The starting design is a nanobody (VHH) of 113 residues, set against an iron complex transport system ATP-binding protein from Robiginitalea. Every structure here is computed, and every change in binding is a model's prediction rather than a measurement.

Target sequence: MNSKDQIPAPHPQDNILLNATKLRIGYSKPELELGPRQGLDFELQSGSLTAIIGINGVGKSTLLRTLAGLQPALGGVVKILGNESDTLSARQQARQLSVVLTNPPASRNLSVRDLIALGRHPYTNWLGQLSALDEQCIADALKLTALESLAQHPCHSLSDGQLQRVLIARALAQQTPLVLLDEPTSHLDLHHKVRILKLLRDISRQPGKAVVFTTHEIDLALQLCTHMLVLFPDNYAFGTPQELIKSKVLESLFPSDSVTFDTVLQRFNIS

Starting design: DVQLVESGGGLVQPGGSLRLSCAASESISSGDIMAWYRQGPGEQRELVAVIFGGGYGFYADSVKGRFTISRDNAKNMVYLLMSNLRPEDTAVYYCNRFDGGPWGQGTQVTVSS

The predicted pose of the binder on its target:
């Protein structure tokens, strides 16, 4: 394989956890198509941490919810581990992807441990006590998120950053190959933002995992993510941070002359 | 256990500058996220700045624009350049891996007229 015309492709089926083909997103009532009309084509590989970025209202959360099966696509196909997502039962989906949303359910009276334990519901029978495996999954999730000392506290007593870690721990207890998070660092200070993003990176490095999240923290995403999906009103770009910097696609997010991207410091400047 | 030794603190007038240094006993890899923290009297330790392997720093809002974090992996050093210091910057400053431990002795920074 020495020809410049024949570069070997990666082994796509070995580590591809999600494939999107001509994926069109938006709403049918009223009709509003978001993003590129030709649809999105991309893959989420095992070991990947992917940030979905773009301006407000461009469709980041809509894309995330469509990938999660929480909102219907306007067209195209999403495959999870080779199976079309719309053919999966609710139980099969719950074993293949987990979701952390910006507006979680209001069940904050549960203890931290009990909220995390809800992640085991896809694996327990209707009559069932948690198995020894379920207990181990809950313990592992508590440990990875550093929540062991808070396990018996009610969730309403937690800071926003602590609660965010609990919701991530619940998703971890679900033990799915795909973890999808909608704005997991919004309203957090720097310490909690970096803690959450570092945690997501650690999760993505577990065998057979891919993590996808929406964010406005472009500069932090550049430091921590393996991939970025940049969504524009009529187009998109998908690649590594280095590829996107080299192509200067990030500068086009802000067409104002007062906002530029500093390629040396890897940050936006406002003049 | 990696041991971290902070230095460079002292007494300085408002508006002044100091450069803090952090020496690690073992190699700091490009994969390590390094950070500076501070703790004022009776307060909890708070994050001041964090730096990733590529040398890009992020800052708490209270110090953004005034502090600069940097690292030299070859020398196992992390630095914090503090400019335009204010009395509220008075604290013991600590260096560590992000959310790591154990903590060193820290270095005292006192900003007073």
């Amino acid at each position: 394989m020495n020809s410049k015309d024949q570069i070997p492709a990666p082994h796509p089926q070995d580590n591809i956890l999600l494939n999107a083909t001509k994926l069109r997103i938006g709403y049918s009532k009223p009709e509003l198509e978001l993003g590129p009309r030709q649809g999105l084509d991309f893959e989420l590989q095992s070991g990947s941490l992917t940030a979905i970025i773009g301006i407000n209202g461009v469709g980041k959360s809509t894309l995330l919810r469509t990938l999660a099966g929480l909102q219907p696509a306007l067209g195209g196909v999403v495959k999870i581990l080779g199976n079309e997502s719309d053919t999966l039962s609710a139980r099969q989906q719950a074993r293949q992807l987990s979701v952390v949303l910006t507006n979680p359910p209001a069940s904050r009276n549960l203890s931290v441990r009990d909220l995390i334990a809800l992640g085991r519901h896809p694996y327990t029978n209707w009559l069932g006590q948690l198995s020894a495996l379920d207990e181990q999954c809950i313990a592992d999730a508590l440990k990875l998120t550093a929540l062991e000392s808070l396990a018996q506290h009610p969730c309403h007593s937690l800071s926003d950053g602590q609660l965010q870690r609990v919701l991530i721990a619940r998703a971890l207890a679900q033990q799915t190959p795909l973890v999808l998070l909608d704005e997991p660092t919004s309203h957090l200070d720097l310490h909690h933002k970096v803690r959450i993003l570092k945690l997501l990176r650690d999760i993505s490095r577990q065998p057979g995992k891919a993590v996808v999240f929406t964010t406005h923290e472009i500069d932090l995403a550049l430091q921590l993510c393996t991939h970025m999906l940049v969504l524009f009103p009529d187009n998109y770009a998908f690649g590594t941070p280095q590829e996107l910097i080299k192509s200067k696609v990030l500068e086009s997010l802000f067409p104002s002359d007062s906002v530029t991207f500093d390629t040396v410091l890897q940050r936006f400047n406002i003049s | 256990d990696v041991q971290l030794v902070e230095s460079g603190g002292g007494l300085v007038q408002p508006g002044g500058s100091l450069r803090l240094s952090c020496a690690a006993s073992e190699s700091i890899s490009s994969g390590d996220i390094m950070a500076w923290y501070r703790q004022g009297p009776g307060e909890q330790r708070e994050l001041v700045a964090v730096i990733f392997g590529g040398g890009y720093g992020f800052y708490a809002d209270s110090v953004k624009g005034r502090f600069t974090i940097s690292r030299d992996n070859a020398k196992n050093m992390v630095y914090l350049l503090m400019s335009n210091l204010r009395p509220e910057d008075t604290a013991v400053y600590y260096c560590n891996r992000f959310d790591g431990g154990p903590w060193g002795q820290g270095t005292q920074v006192t900003v007073s007229s």

Numbering runs sequentially along each chain, without an antibody numbering scheme. The binder sits on a mostly helical patch. Its framework L47 rests against target L190 and H191, and I33 in CDR1 against target K198. In CDR2, F52 covers target L220, Q223 and L224, while F58 covers L190, D219, L220 and Q223. Binder Y56 lies along target Q223, L265, Q266 and R267, hydrogen bonding to the last. In CDR3, F98 nestles against target H191, V194 and R195, and D99 makes a hydrogen bond to H191 and a salt bridge to R195.

Do V50I, F52L and G57K together weaken or strengthen the binder's grip?

Prediction: They weaken it greatly. In CDR2 of the starting design, V50 grazes target L190 and V194, F52 covers L220, Q223 and L224, and G57 brushes R267. The candidate cannot be placed reliably. A lost ring, added bulk or a lysine near an arginine could each hurt, but their effects cannot be separated.

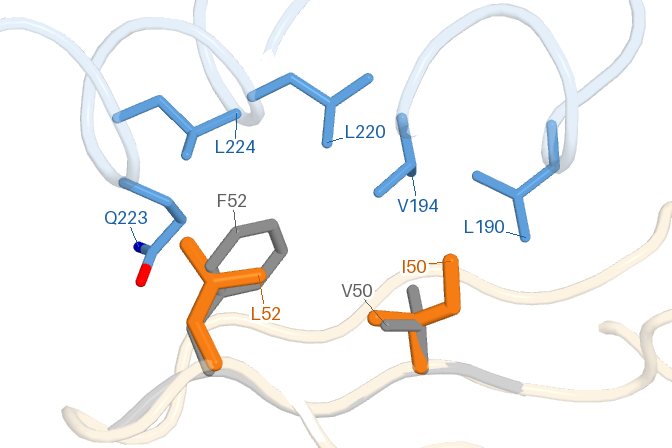
F52L and V50I, overlaid on the earlier pose near target L190, V194, L220, Q223 and L224, with old side chains gray, new ones orange and target residues blue. Only one of the repeated predictions is pictured each time, with dashes for its possible hydrogen bonds; the text goes by what most predictions agree on, which may be fewer bonds.

Is it true that G57A alone leaves binding unaffected?

Prediction: No, binding drops. The glycine only skims target R267, yet adding a methyl group leaves the model unsure how the binder sits. Glycine allows backbone shapes that other residues resist, so CDR2 may need that freedom in this arrangement.

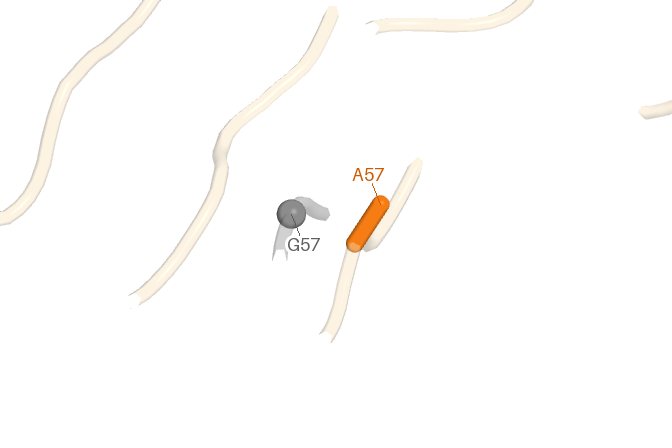
G57A, with no target residue close enough to be drawn.

Does F98Y tighten or loosen the grip?

Prediction: It loosens it sharply. The CDR3 phenylalanine fits against target H191, V194 and R195, whereas tyrosine yields no dependable pose. The only addition is a hydroxyl, which perhaps lacks room or a hydrogen-bonding partner there.

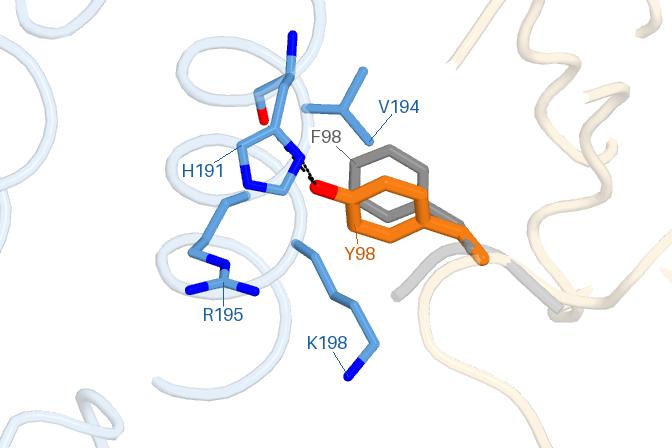
F98Y beside target H191, V194, R195 and K198.

What is the call on G57N: keep, cut or indifferent?

Prediction: Cut, as binding worsens greatly. Asparagine puts a polar side chain where glycine just reaches target R267, and no convincing complex emerges. It can often mimic glycine's backbone shapes, so limited space may also matter in this setting.

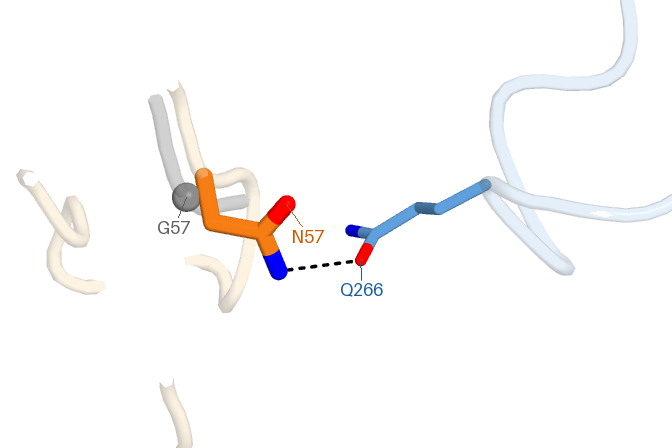
G57N near target Q266.

Does Y56H weaken or strengthen the hold on the target?

Prediction: It strengthens it. The tyrosine's contact with target R267 goes, hydrogen bond included. Histidine stays against Q223, L265 and Q266, and adds hydrogen bonds to Q223 and the backbone of L265. Its compact ring, whose nitrogens can donate and accept, seems suited to this polar edge. This candidate becomes the current lead.

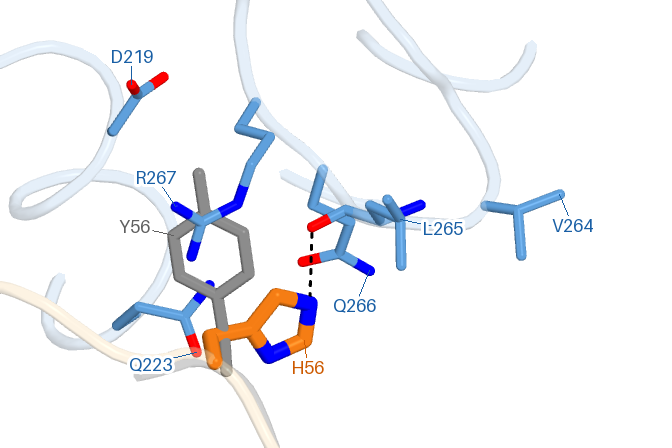
Y56H among target D219, Q223, V264, L265, Q266 and R267.

Is binding unaffected by F58V?

Prediction: No, it falls. Phenylalanine spans target L190, D219, L220 and Q223, but valine reaches only L220. Binder H56 also loses its hydrogen bond to Q223. Binder F98 picks up target K198, apparently too little to compensate for a side chain that covers less and offers no polar partner.

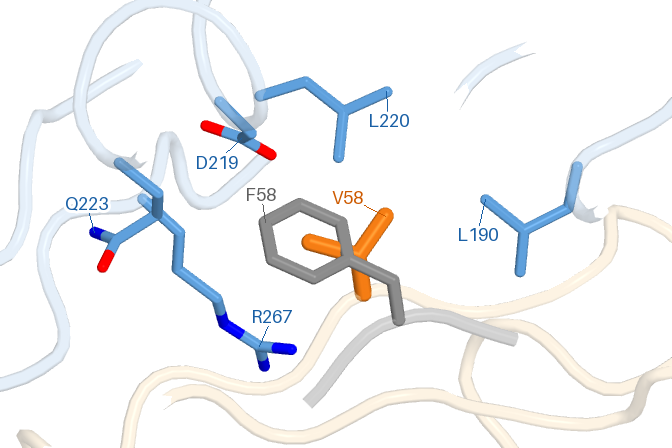
F58V near target L190, D219, L220, Q223 and R267.

Would G31I tighten or loosen the grip?

Prediction: It tightens it greatly. Neither glycine nor isoleucine at this CDR1 position touches the target consistently, but the neighbouring binder D32 gains a salt bridge to target R201. The branched side chain may restrict the loop and position that aspartate, an indirect effect. The current lead now carries G31I and Y56H.

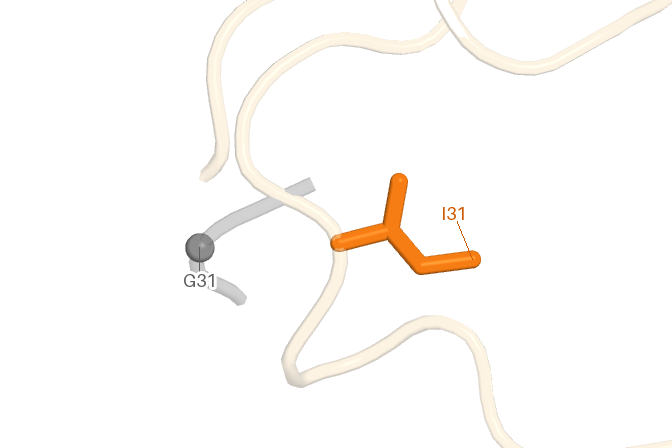
G31I, with the old binder overlaid on the new pose and no target residue close enough to be drawn.

Keep, cut or indifferent for H56Y, G57A and D99E together?

Prediction: Cut, since binding is far worse. In the current lead, H56 hydrogen bonds to target Q223 and the L265 backbone, G57 bonds through its own backbone to R267, and D99 engages H191 and R195. The candidate has no trustworthy pose. Glutamate keeps the charge but reaches farther, which might spoil the fit, though either CDR2 swap could also be responsible.

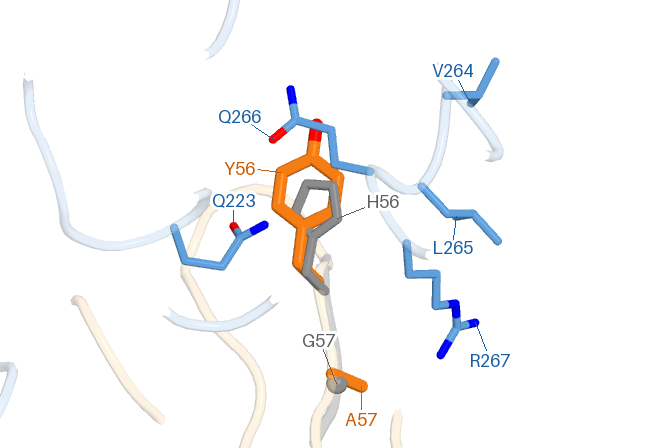
H56Y and G57A near target Q223, V264, L265, Q266 and R267.

Is the grip weaker or stronger with F58D?

Prediction: Weaker. Aspartate keeps target L190 and forms a salt bridge with K193, but gives up the ring's contacts with D219, L220 and Q223 and sits near the similarly negative E217. Binder V50 settles against target V194, while H56 loses L265 and its hydrogen bonds. The new charge pair seems not to repay those losses.

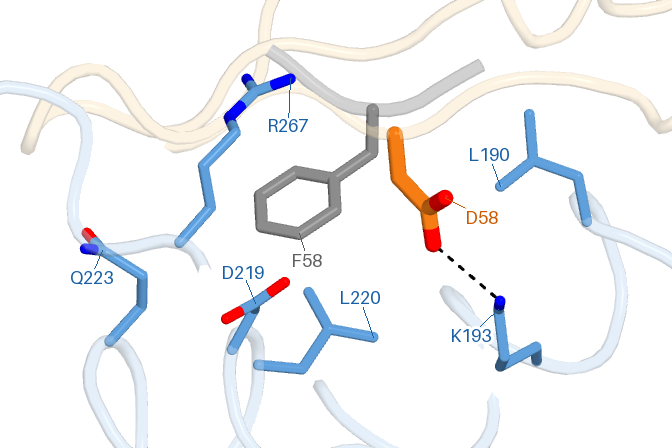
F58D among target L190, K193, D219, L220, Q223 and R267.

Do H56Y, G57A and F58D together leave binding unchanged?

Prediction: No, binding rises. The binder settles into a different position. Y56 trades histidine's hydrogen bonds and its place beside target L265 and Q266 for a seat against L197, D219, L220 and Q223, much of it surface that F58 covered. D58 touches L190 and pairs with K193, though E217 is still close. A57 gives up the backbone bond to R267 and just brushes Q223. Binder V50 and F52 both close on target V194, with F52 leaving L220 and Q223.

Plausibly, tyrosine fills the space the phenylalanine vacates, making the salt bridge affordable. The gain belongs to the combination, since G57A and F58D each lowered predicted binding alone in earlier backgrounds. This is now the current lead, with G31I retained.

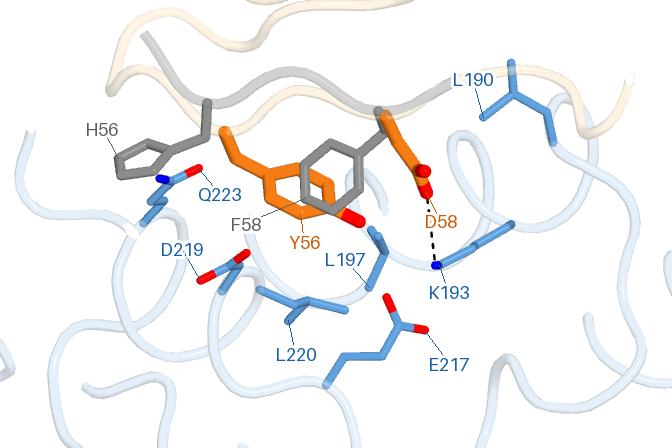
H56Y and F58D, with the old binder overlaid on the new pose, near target L190, K193, L197, E217, D219, L220 and Q223.

Do V50R, Y59Q and D99F together tighten or loosen the hold?

Prediction: They loosen it severely. Beforehand, V50 rests against target V194, Y59 in CDR2 grazes L190, and D99 bonds to H191 and R195. Afterwards the model finds no reliable arrangement. Arginine brings a long, charged chain to a nonpolar spot and phenylalanine cannot make a salt bridge, but no single swap can be blamed.

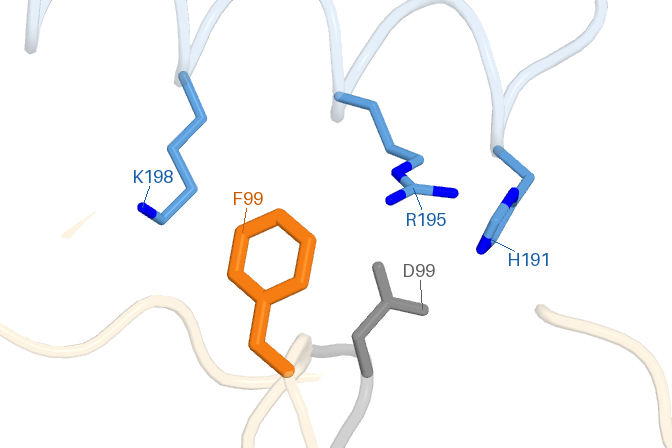
D99F, overlaid on the earlier pose beside target H191, R195 and K198.

What is the verdict on I33V: keep, cut or indifferent?

Prediction: Indifferent, as binding is about flat. Isoleucine in CDR1 touches target V194 and K198, and the shorter valine keeps only K198. Binder V50, F52 and F98 also cover V194 in the current lead, which may explain the tolerance. I33 stays.

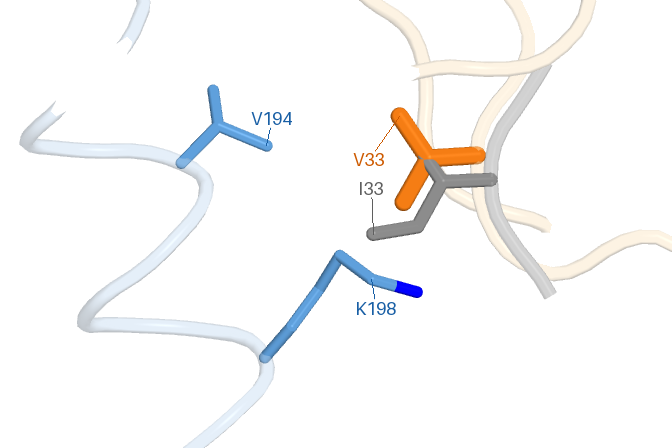
I33V beside target V194 and K198.

Does V50M weaken or strengthen the grip?

Prediction: It weakens it greatly. Methionine reaches target L190 as well as valine's partner V194, but the binder moves. Its F52 slides from V194 back to L220 and Q223, Y56 loses L197 and picks up Q266, and D58 loses its salt bridge to K193. The longer side chain appears to push CDR2 out of its seat.

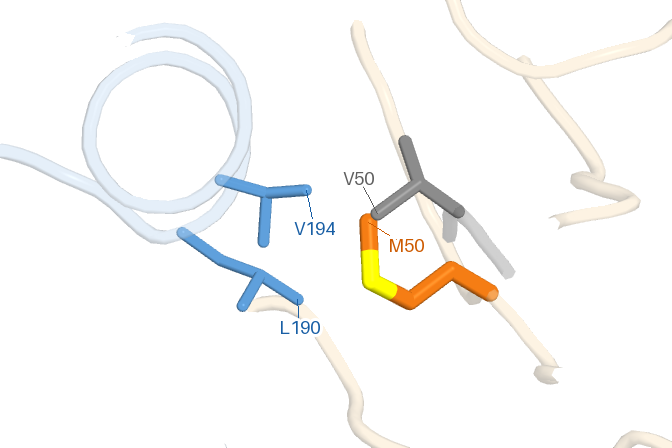
V50M beside target L190 and V194.

Is it true that D99N makes no difference to binding?

Prediction: No, binding drops. Asparagine is about the size of aspartate but uncharged, and the hydrogen bond to target H191 and salt bridge to R195 fade to glancing contacts. Binder V50 gains target L190 and Y56 adds a backbone hydrogen bond to Q223, which seemingly cannot replace the charge. D99 stays.

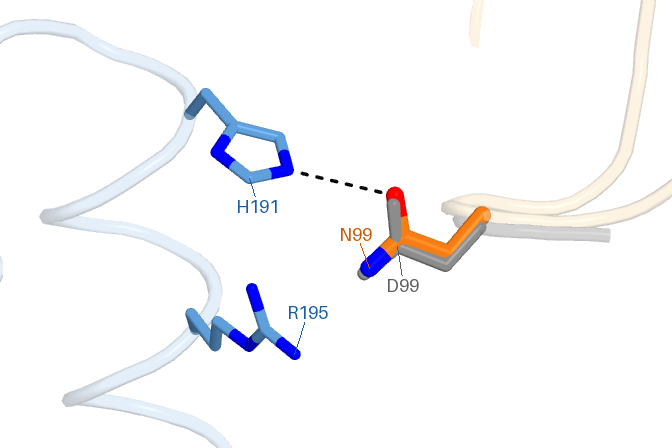
D99N beside target H191 and R195.

The best design overall carries G31I, G57A and F58D, with position 56 back at its original tyrosine. It has a confidently modelled interface and is predicted to bind far better than the starting design.

Final design: DVQLVESGGGLVQPGGSLRLSCAASESISSIDIMAWYRQGPGEQRELVAVIFGGGYADYADSVKGRFTISRDNAKNMVYLLMSNLRPEDTAVYYCNRFDGGPWGQGTQVTVSS

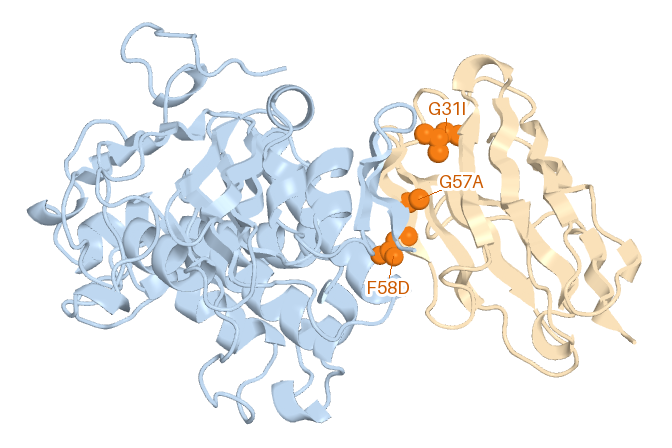
The whole final complex, with the target pale blue, the binder pale orange and side chains that differ from the start as orange spheres.

What does this target want from a binder?

The predictions favor a nonpolar centre edged with acidic side chains. Binder I33, L47, V50, F52 and F98 cover the helical surface around target L190, H191 and V194, with F52 also reaching R201 and L224. Y56 supplies a large ring against target L197, D219, L220 and Q223. Around them, binder D32, D58 and D99 pair with target R201, K193 and R195. Isoleucine at binder position 31 helps without steady contact, possibly by shaping CDR1.

Position 50 does best with compact valine, 98 with phenylalanine and 99 with aspartate, while 33 accepts isoleucine or valine. The predictions argue against a long side chain at 50, a hydroxyl on the ring at 98 and loss of the charge at 99. Positions 56 to 58 are best chosen as a unit: histidine is favored at 56 beside G57 and F58, but Y56, A57 and D58 together do better still. Replacing G57 or shrinking F58 in isolation is the move to avoid.